User: The target is the molybdopterin synthase sulfur carrier subunit from unclassified Nitrososphaerota: MTLKVRTFAILREIVGKGQMTLELPRQNEGTTVADLRRRILELYPEIPARKIPFGIAVNAKIVDDKSIINDFDEIALLPPISGG

The starting minibinder is: PTVRELADRILAFLREILTPGEIEKIAGHVRSIFRRVLAKYAKASEETIVNKLRDNLVSTFQGDASIFSKFMKNIDRARKVLEDIVATFKAEN

Structure prediction before any mutation:
């Protein structure tokens, strides 16, 4: 499964680029946002070590970890909601 | 152009994708973002300023699902508008 992932703010700094391609194993029951989150934390240990919060949007829609993701879905790793 | 005039250029773009009610909700926030970012990062690279503006817009728009969705669906067009605005700002700085 191949995903296009955009990063913002501190996540762009940690990943080192504003956009990347990410490969995930396919799951029999469907690959979830939780699977994606776990893979990101494996690839970038600084994120859990520094307790950096981030949201996930799939195809421009903020989703929870139970949501299913498909091939070529557009993913955004979002900074915390801010007042500015 | 003034910082307000620069912010009004991204608002003109946003009027193409958002309703008048949605614009009314966020116009003040957009102007505040431009004022703060351009003041703080005036001497930074164009890429840094564009990224700071975009990061702040994304973070702010997360508060409204409709605005967020419409902005994110147009994020690449928005970036090009921001790049042009920032190039103008740096040329006249």
């Amino acid at each position: 499964m191949t995903l296009k992932v955009r990063t913002f703010a501190i996540l762009r700094e940690i990943v080192g680029k504003g956009q990347m391609t990410l490969e995930l194993p396919r799951q029999n029951e469907g690959t979830t946002v939780a699977d994606l989150r776990r893979r990101i934390l494996e690839l970038y240990p600084e994120i859990p070590a520094r307790k950096i919060p981030f949201g996930i949007a799939v195809n421009a829609k903020i989703v929870d970890d139970k949501s299913i993701i498909n091939d070529f879905d557009e993913i955004a790793l979002l900074p915390p909601i801010s007042g500015g | 152009p003034t910082v307000r005039e620069l912010a009004d250029r991204i608002l003109a773009f946003l009027r193409e994708i958002l309703t008048p009610g949605e614009i009314e909700k966020i116009a003040g926030h957009v102007r505040s973002i431009f004022r703060r970012v351009l003041a703080k990062y005036a001497k930074a690279s164009e890429e840094t300023i564009v990224n700071k503006l975009r990061d702040n817009l994304v973070s702010t728009f997360q508060g409204d699902a409709s605005i967020f969705s419409k902005f994110m669906k147009n994020i690449d067009r928005a970036r090009k508008v921001l790049e042009d605005i920032v190039a103008t700002f740096k040329a006249e700085n």

Where do they meet?

Model: Binder helices 3 and 4 cover a largely nonpolar target patch, including Phe8, Ala9, Ala60, Ile62 and Leu78 through Ser82, flanked by Arg6 and Arg12. All structures and binding effects here are computed, with no experimental test.

User: Binder Val58, in helix 3, rests against target Phe8. Should I expect Val58→Asp to change binding?

Model: Yes, greatly for the worse in the prediction. No reliable bound arrangement emerges, probably because burying a carboxylate beside a nonpolar ring is costly.

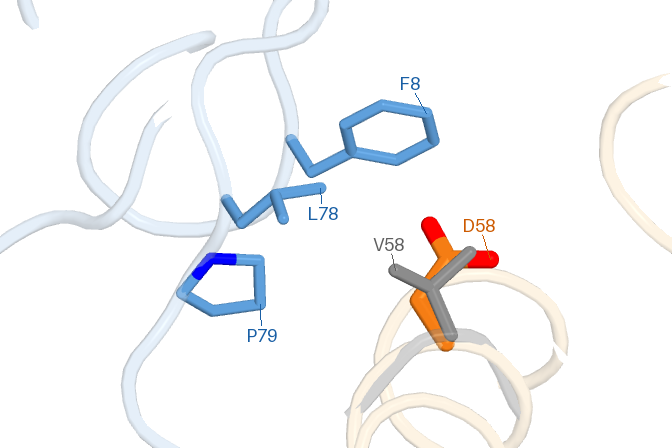
Val58→Asp overlaid on the earlier pose near target Phe8, with the old side chain gray, the new orange and target residues blue. Throughout, dashed lines are the polar contacts of just the one model drawn; a bond that most other predictions lack is treated as absent in the text.

User: Binder Gln62, in helix 3, touches target Ile62, Leu78 and Ile81 and hydrogen-bonds to Pro79's backbone. Does binding rise with Gln62→Met?

Model: No, predicted binding falls. Methionine keeps only target Leu78 and Ile81, and binder Ser59 loses its bond to target Pro80's backbone. A long side chain without the amide may fit this loop poorly.

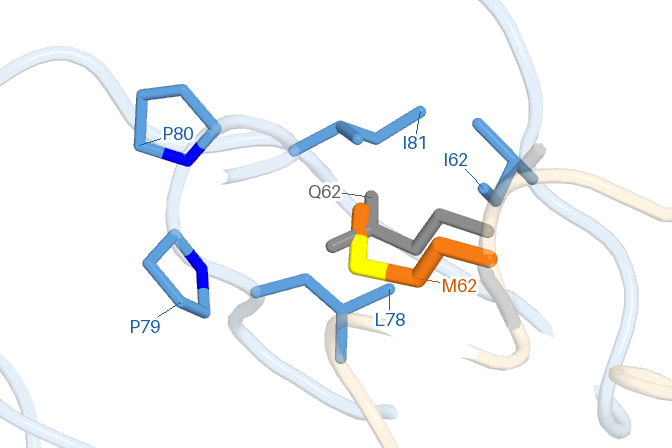
Gln62→Met beside target Ile62, Leu78, Pro79 and Ile81.

User: Does Arg36→Asn + Phe68→Trp tend to improve or spoil binding? Binder Arg36, in helix 2, has no lasting target contact; Phe68, in helix 4, meets target Ala57, Ala60, Ile62 and Leu78.

Model: It spoils predicted binding badly, leaving the placement uncertain. Tryptophan may be too bulky, but the substitutions' effects cannot be separated.

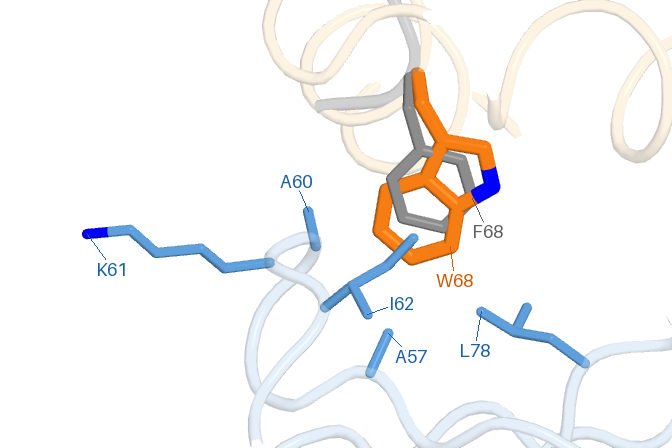
Phe68→Trp overlaid on the earlier pose near target Ala57, Ala60, Ile62 and Leu78.

User: Binder Ile10, in helix 1, and Phe89, in helix 4, make no consistent target contact. Would you keep or drop Ile10→Leu + Phe89→Tyr?

Model: Keep it; predicted binding improves, making this the running best. Neither new residue engages the target, so contacts don't explain the gain, and neither earns individual credit.

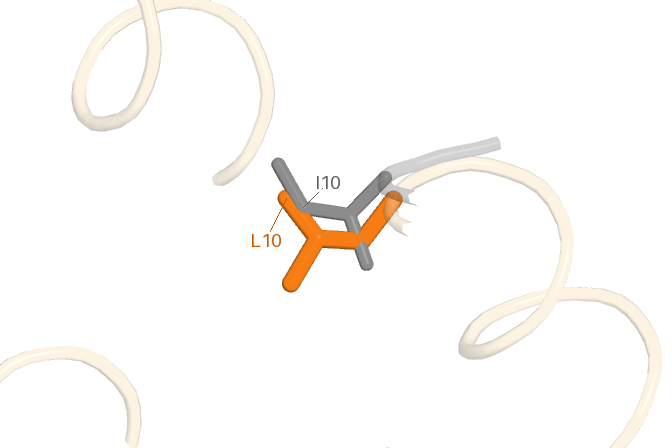
Ile10→Leu, with no target residue close enough to draw.

User: Binder Ser59, in helix 3, hydrogen-bonds to the target backbone at Pro80 and Ile81; Asp76, in helix 4, forms a salt bridge with target Arg6. Which way does binding move with Ser59→Asn + Asp76→Glu?

Model: Sharply downward in the model, with no dependable docking. Both side chains grow, and either could upset closely spaced polar contacts.

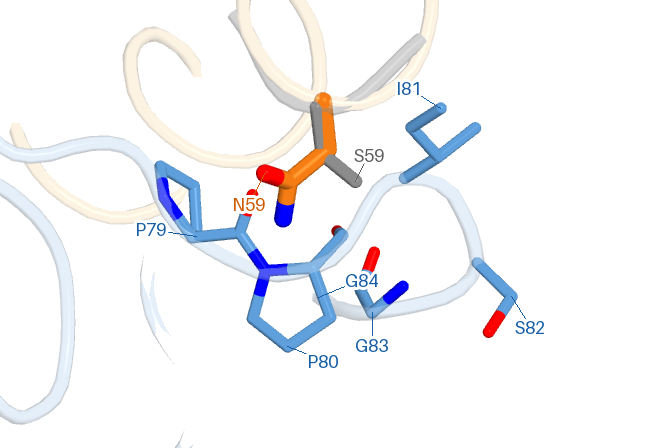
Ser59→Asn overlaid on the earlier pose near target Pro80, Ile81 and Ser82.

User: In the running best, binder Gln62 retains its original contacts. Should I expect Gln62→Met to leave binding intact here?

Model: No, predicted binding worsens again. Methionine holds all three nonpolar partners but lacks the bond to target Pro79. Binder Asp55, Val58 and Ser59 lose contacts with target Phe8, Pro79 and Pro80 respectively, suggesting that it unsettles its neighbors.

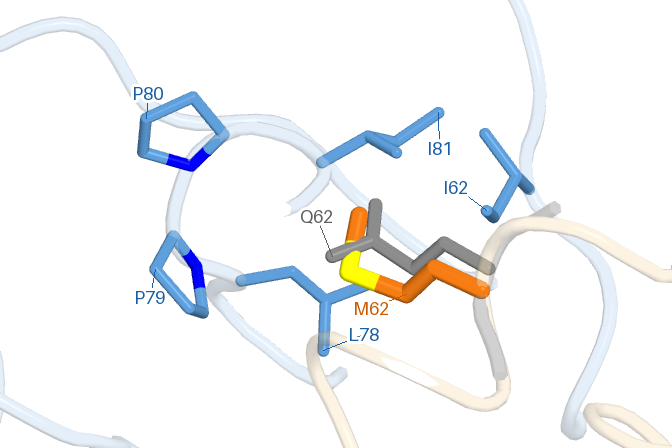
Gln62→Met among target Ile62, Leu78, Pro79 and Ile81.

User: Binder Val58 now touches target Phe8 and Pro79, and Ile75, in helix 4, leans on target Arg6. Does Val58→Met + Ile75→Arg raise binding?

Model: No, predicted binding falls steeply, and no convincing complex forms. Methionine might crowd the site, arginine might repel target Arg6, or both.

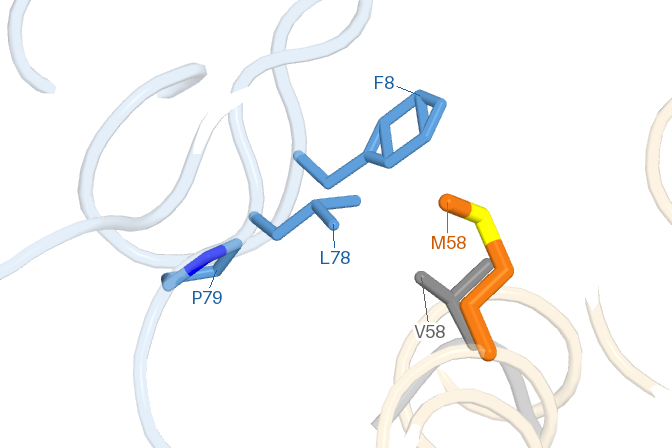
Val58→Met near target Phe8, Leu78 and Pro79.

User: Binder Phe68 still spans target Ala57, Ala60, Ile62 and Leu78. Does Phe68→Leu alone help or spoil binding?

Model: It spoils it severely in the prediction, and the binder finds no trustworthy position. Leucine is also hydrophobic, so the ring's size and shape probably matter.

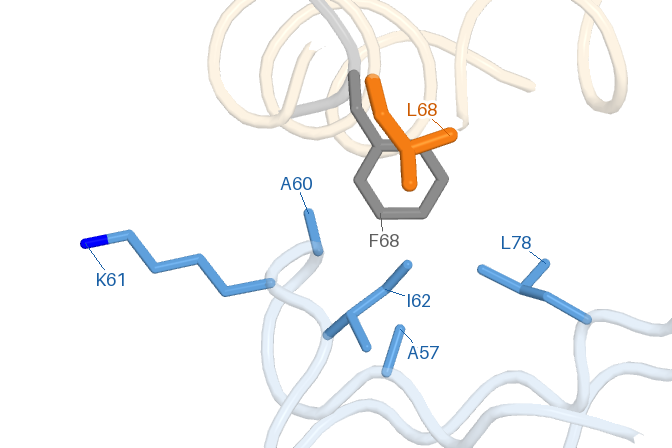
Phe68→Leu near target Ala57, Ala60, Ile62 and Leu78.

User: Binder Arg54, in helix 3, only grazes target Phe8. Keep Arg54→Glu or drop it?

Model: Keep it; modeled binding improves, and it joins the running best. Glutamate lies against target Phe8 and forms a salt bridge with Arg12, although binder Arg79 now sits near that arginine too. Removing a positive charge beside target Arg12 plausibly helps.

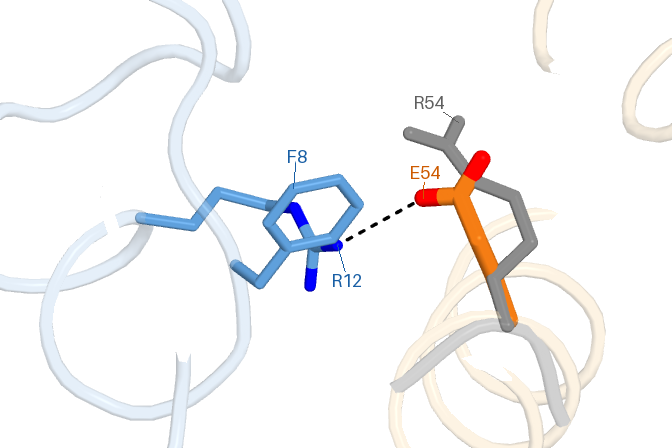
Arg54→Glu beside target Phe8 and Arg12.

User: Binder Asp55, in helix 3, touches target Phe8 and Ala9, hydrogen-bonds to Ala9's backbone and pairs with Arg12. Which direction does Asp55→Val take binding?

Model: Downward, by prediction. Valine touches target Phe8, Ala9 and Pro79 but makes neither polar interaction, and binder Glu54 loses its salt bridge too. Extra nonpolar contact apparently cannot compensate.

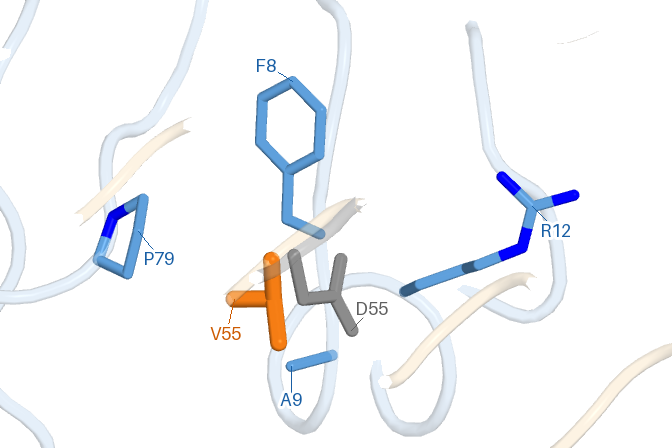
Asp55→Val beside target Phe8, Ala9, Arg12 and Pro79.

User: Should I expect Asp55→Asn, replacing that same salt-bridging aspartate, to change binding?

Model: Yes, for the worse in the model. Asparagine keeps the contact and hydrogen bond with target Ala9 but loses Phe8 and the salt bridge, while binder Asn51 gains a hydrogen bond to target Arg12. Together with valine, this suggests the negative charge matters.

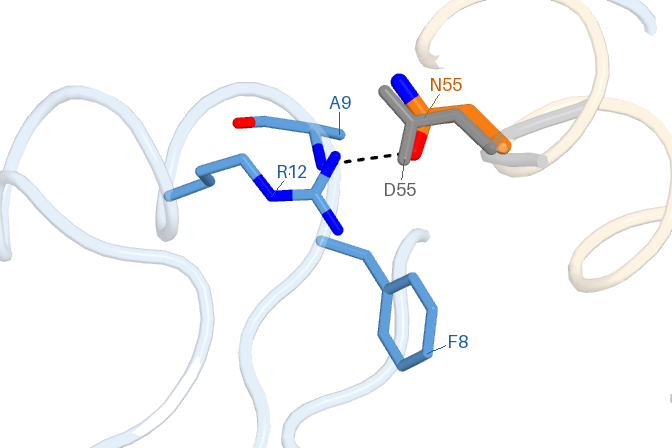
Asp55→Asn beside target Phe8, Ala9 and Arg12.

User: Binder Ser59 now hydrogen-bonds to the target backbone at Pro80 and Ser82; Met72, in helix 4, contacts target Phe8 and Ala60. Does binding rise with Ser59→Thr + Met72→Asn?

Model: No, predicted binding drops heavily. Threonine touches target Ser82 without those bonds, asparagine retains only Ala60, and binder Gln62 loses target Ile62. Lost hydrogen bonds and lost nonpolar cover could each contribute.

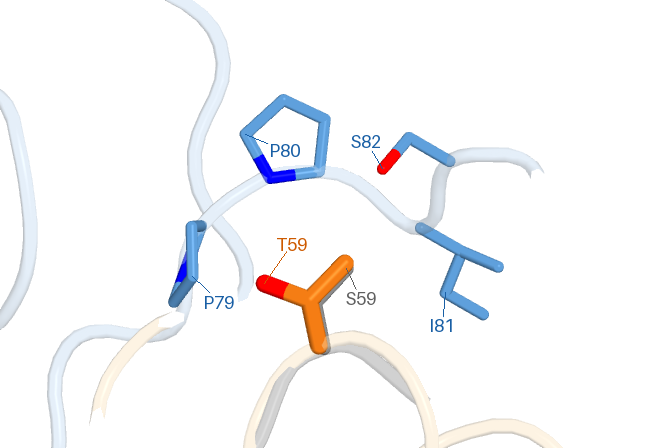
Ser59→Thr beside target Pro80, Ile81 and Ser82.

User: Binder Gln62 still contacts target Ile62, Leu78, Pro79 and Ile81. Does Gln62→Val tend to improve or spoil binding?

Model: Neither, it seems; the prediction is about level, and glutamine stays. Valine touches only target Ile62. Binder Ser59 trades some loop bonds for one to target Ile81, Val58 loses target Pro79, and Ile75 gains target Phe8. Glutamine's hydrogen bond thus looks dispensable, perhaps because a short replacement lets neighbors adjust.

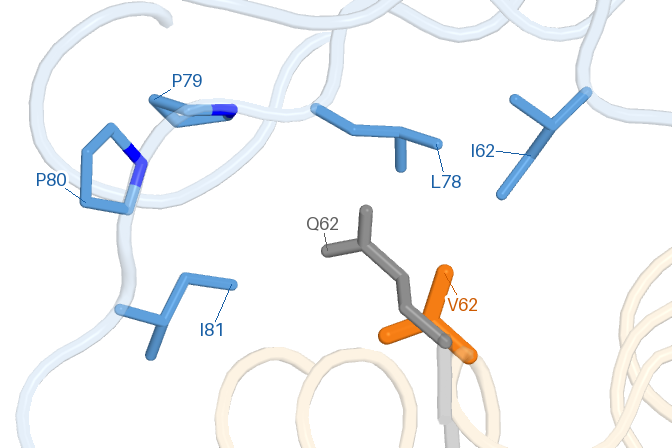
Gln62→Val near target Ile62, Leu78, Pro79 and Ile81.

User: Binder Asn51, in helix 3, lies against target Arg12. Would you keep Asn51→His?

Model: Either way; predicted binding hardly shifts, so asparagine remains. Histidine preserves that contact, suggesting some tolerance here. Binder Arg36 and Thr60 gain bonds to target Gly84's backbone, and binder Arg79 exchanges target Arg12 for Arg6 as a neighbor, without net benefit.

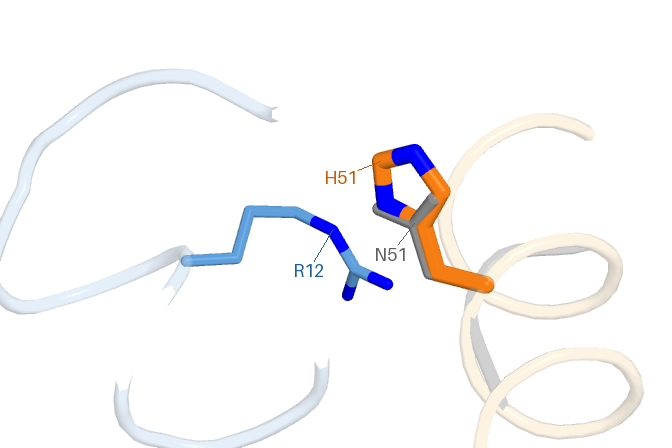
Asn51→His beside target Arg12.

User: Binder Glu54 touches target Phe8 and pairs with Arg12. Which way does binding move with Glu54→Gln?

Model: It stays roughly flat in the model, and glutamate is retained. Glutamine keeps target Phe8 without the salt bridge, binder Ile75 gains Phe8, and binder Arg79 leaves target Arg12. The earlier gain may therefore owe more to removing arginine than to adding an acid.

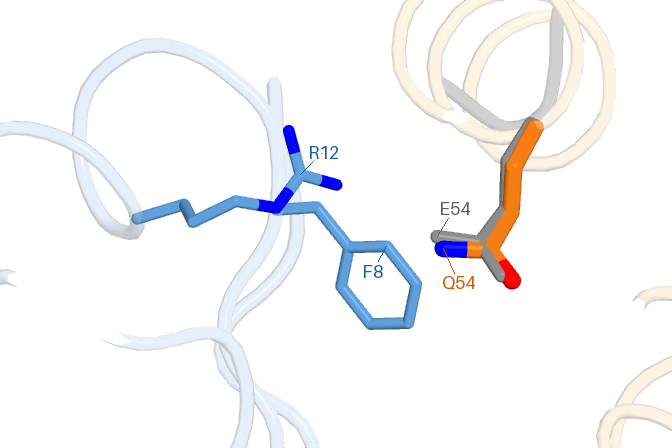
Glu54→Gln beside target Phe8 and Arg12.

User: Binder Phe68 has its four nonpolar partners, and Asp76 pairs with target Arg6. Should I expect Phe68→Val + Asp76→Asn to leave binding intact?

Model: No, predicted binding declines. Valine merely brushes target Ile62, binder Gln62 loses that residue, and asparagine offers target Arg6 only a hydrogen bond. Either substitution could be responsible; the contacts don't explain why this costs less than Phe68→Leu.

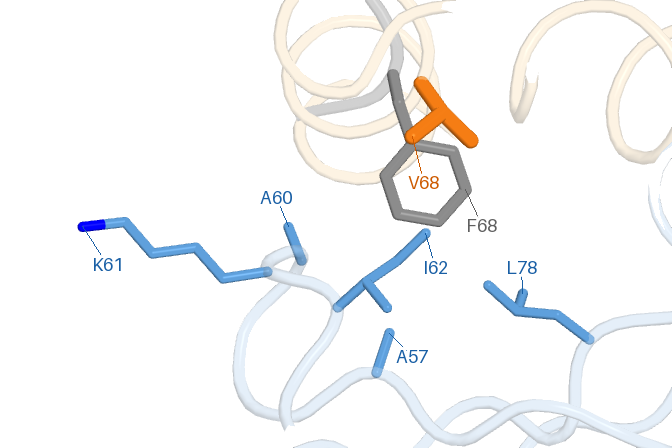
Phe68→Val near target Ala57, Ala60, Ile62 and Leu78.

User: Does binding rise when Asp76→Trp alone replaces the binder's salt-bridge partner for target Arg6?

Model: No, it falls in the prediction. Tryptophan finds no stable target contact, so the salt bridge is apparently lost for nothing in return.

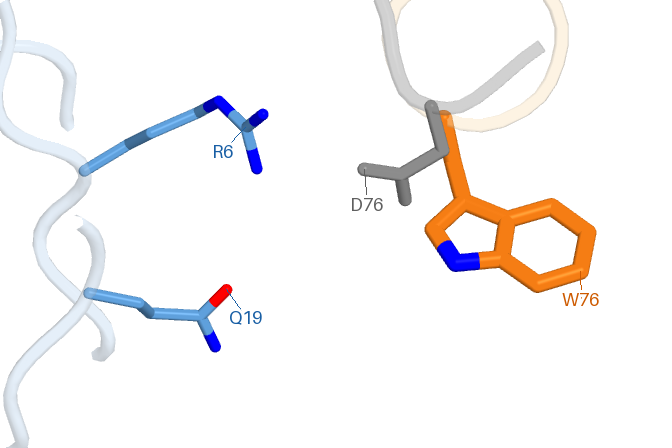
Asp76→Trp near target Arg6 and Gln19.

User: Which design is best overall?

Model: The one carrying Ile10→Leu + Phe89→Tyr + Arg54→Glu, predicted to bind far better than the start, with a confidently modeled interface: PTVRELADRLLAFLREILTPGEIEKIAGHVRSIFRRVLAKYAKASEETIVNKLEDNLVSTFQGDASIFSKFMKNIDRARKVLEDIVATYKAEN

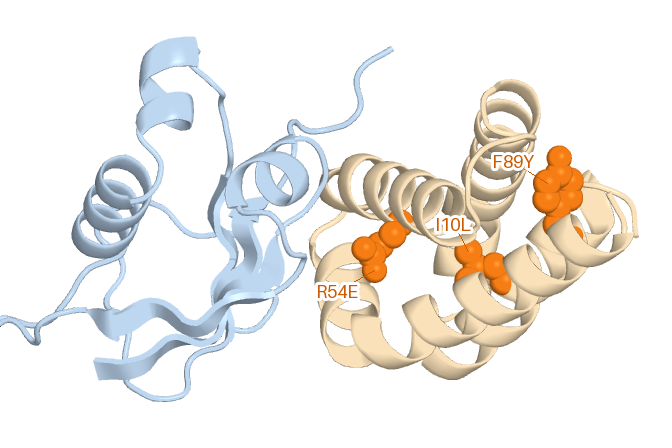
The final complex, with the target pale blue, the binder pale orange and side chains differing from the start as orange spheres.

User: What does this target want from a binder?

Model: The predictions favor a closely fitted nonpolar center: binder Val58 against target Phe8 and Pro79, and aromatic Phe68 across target Ala57, Ala60, Ile62 and Leu78. Beside it, they favor aspartates at binder positions 55 and 76, facing target Arg12 and Arg6, and glutamate or glutamine at 54. Binder Ser59, bonding to the target backbone, and nonpolar Met72 and Ile75 look worth preserving, though each is changed only in paired substitutions. Binder position 62 accepts glutamine or valine, and 51 asparagine or histidine.

In the binder, the predictions argue against an acid at 58, arginine at 54, methionine at 62, a smaller side chain at 68, and giving up either aspartate's charge.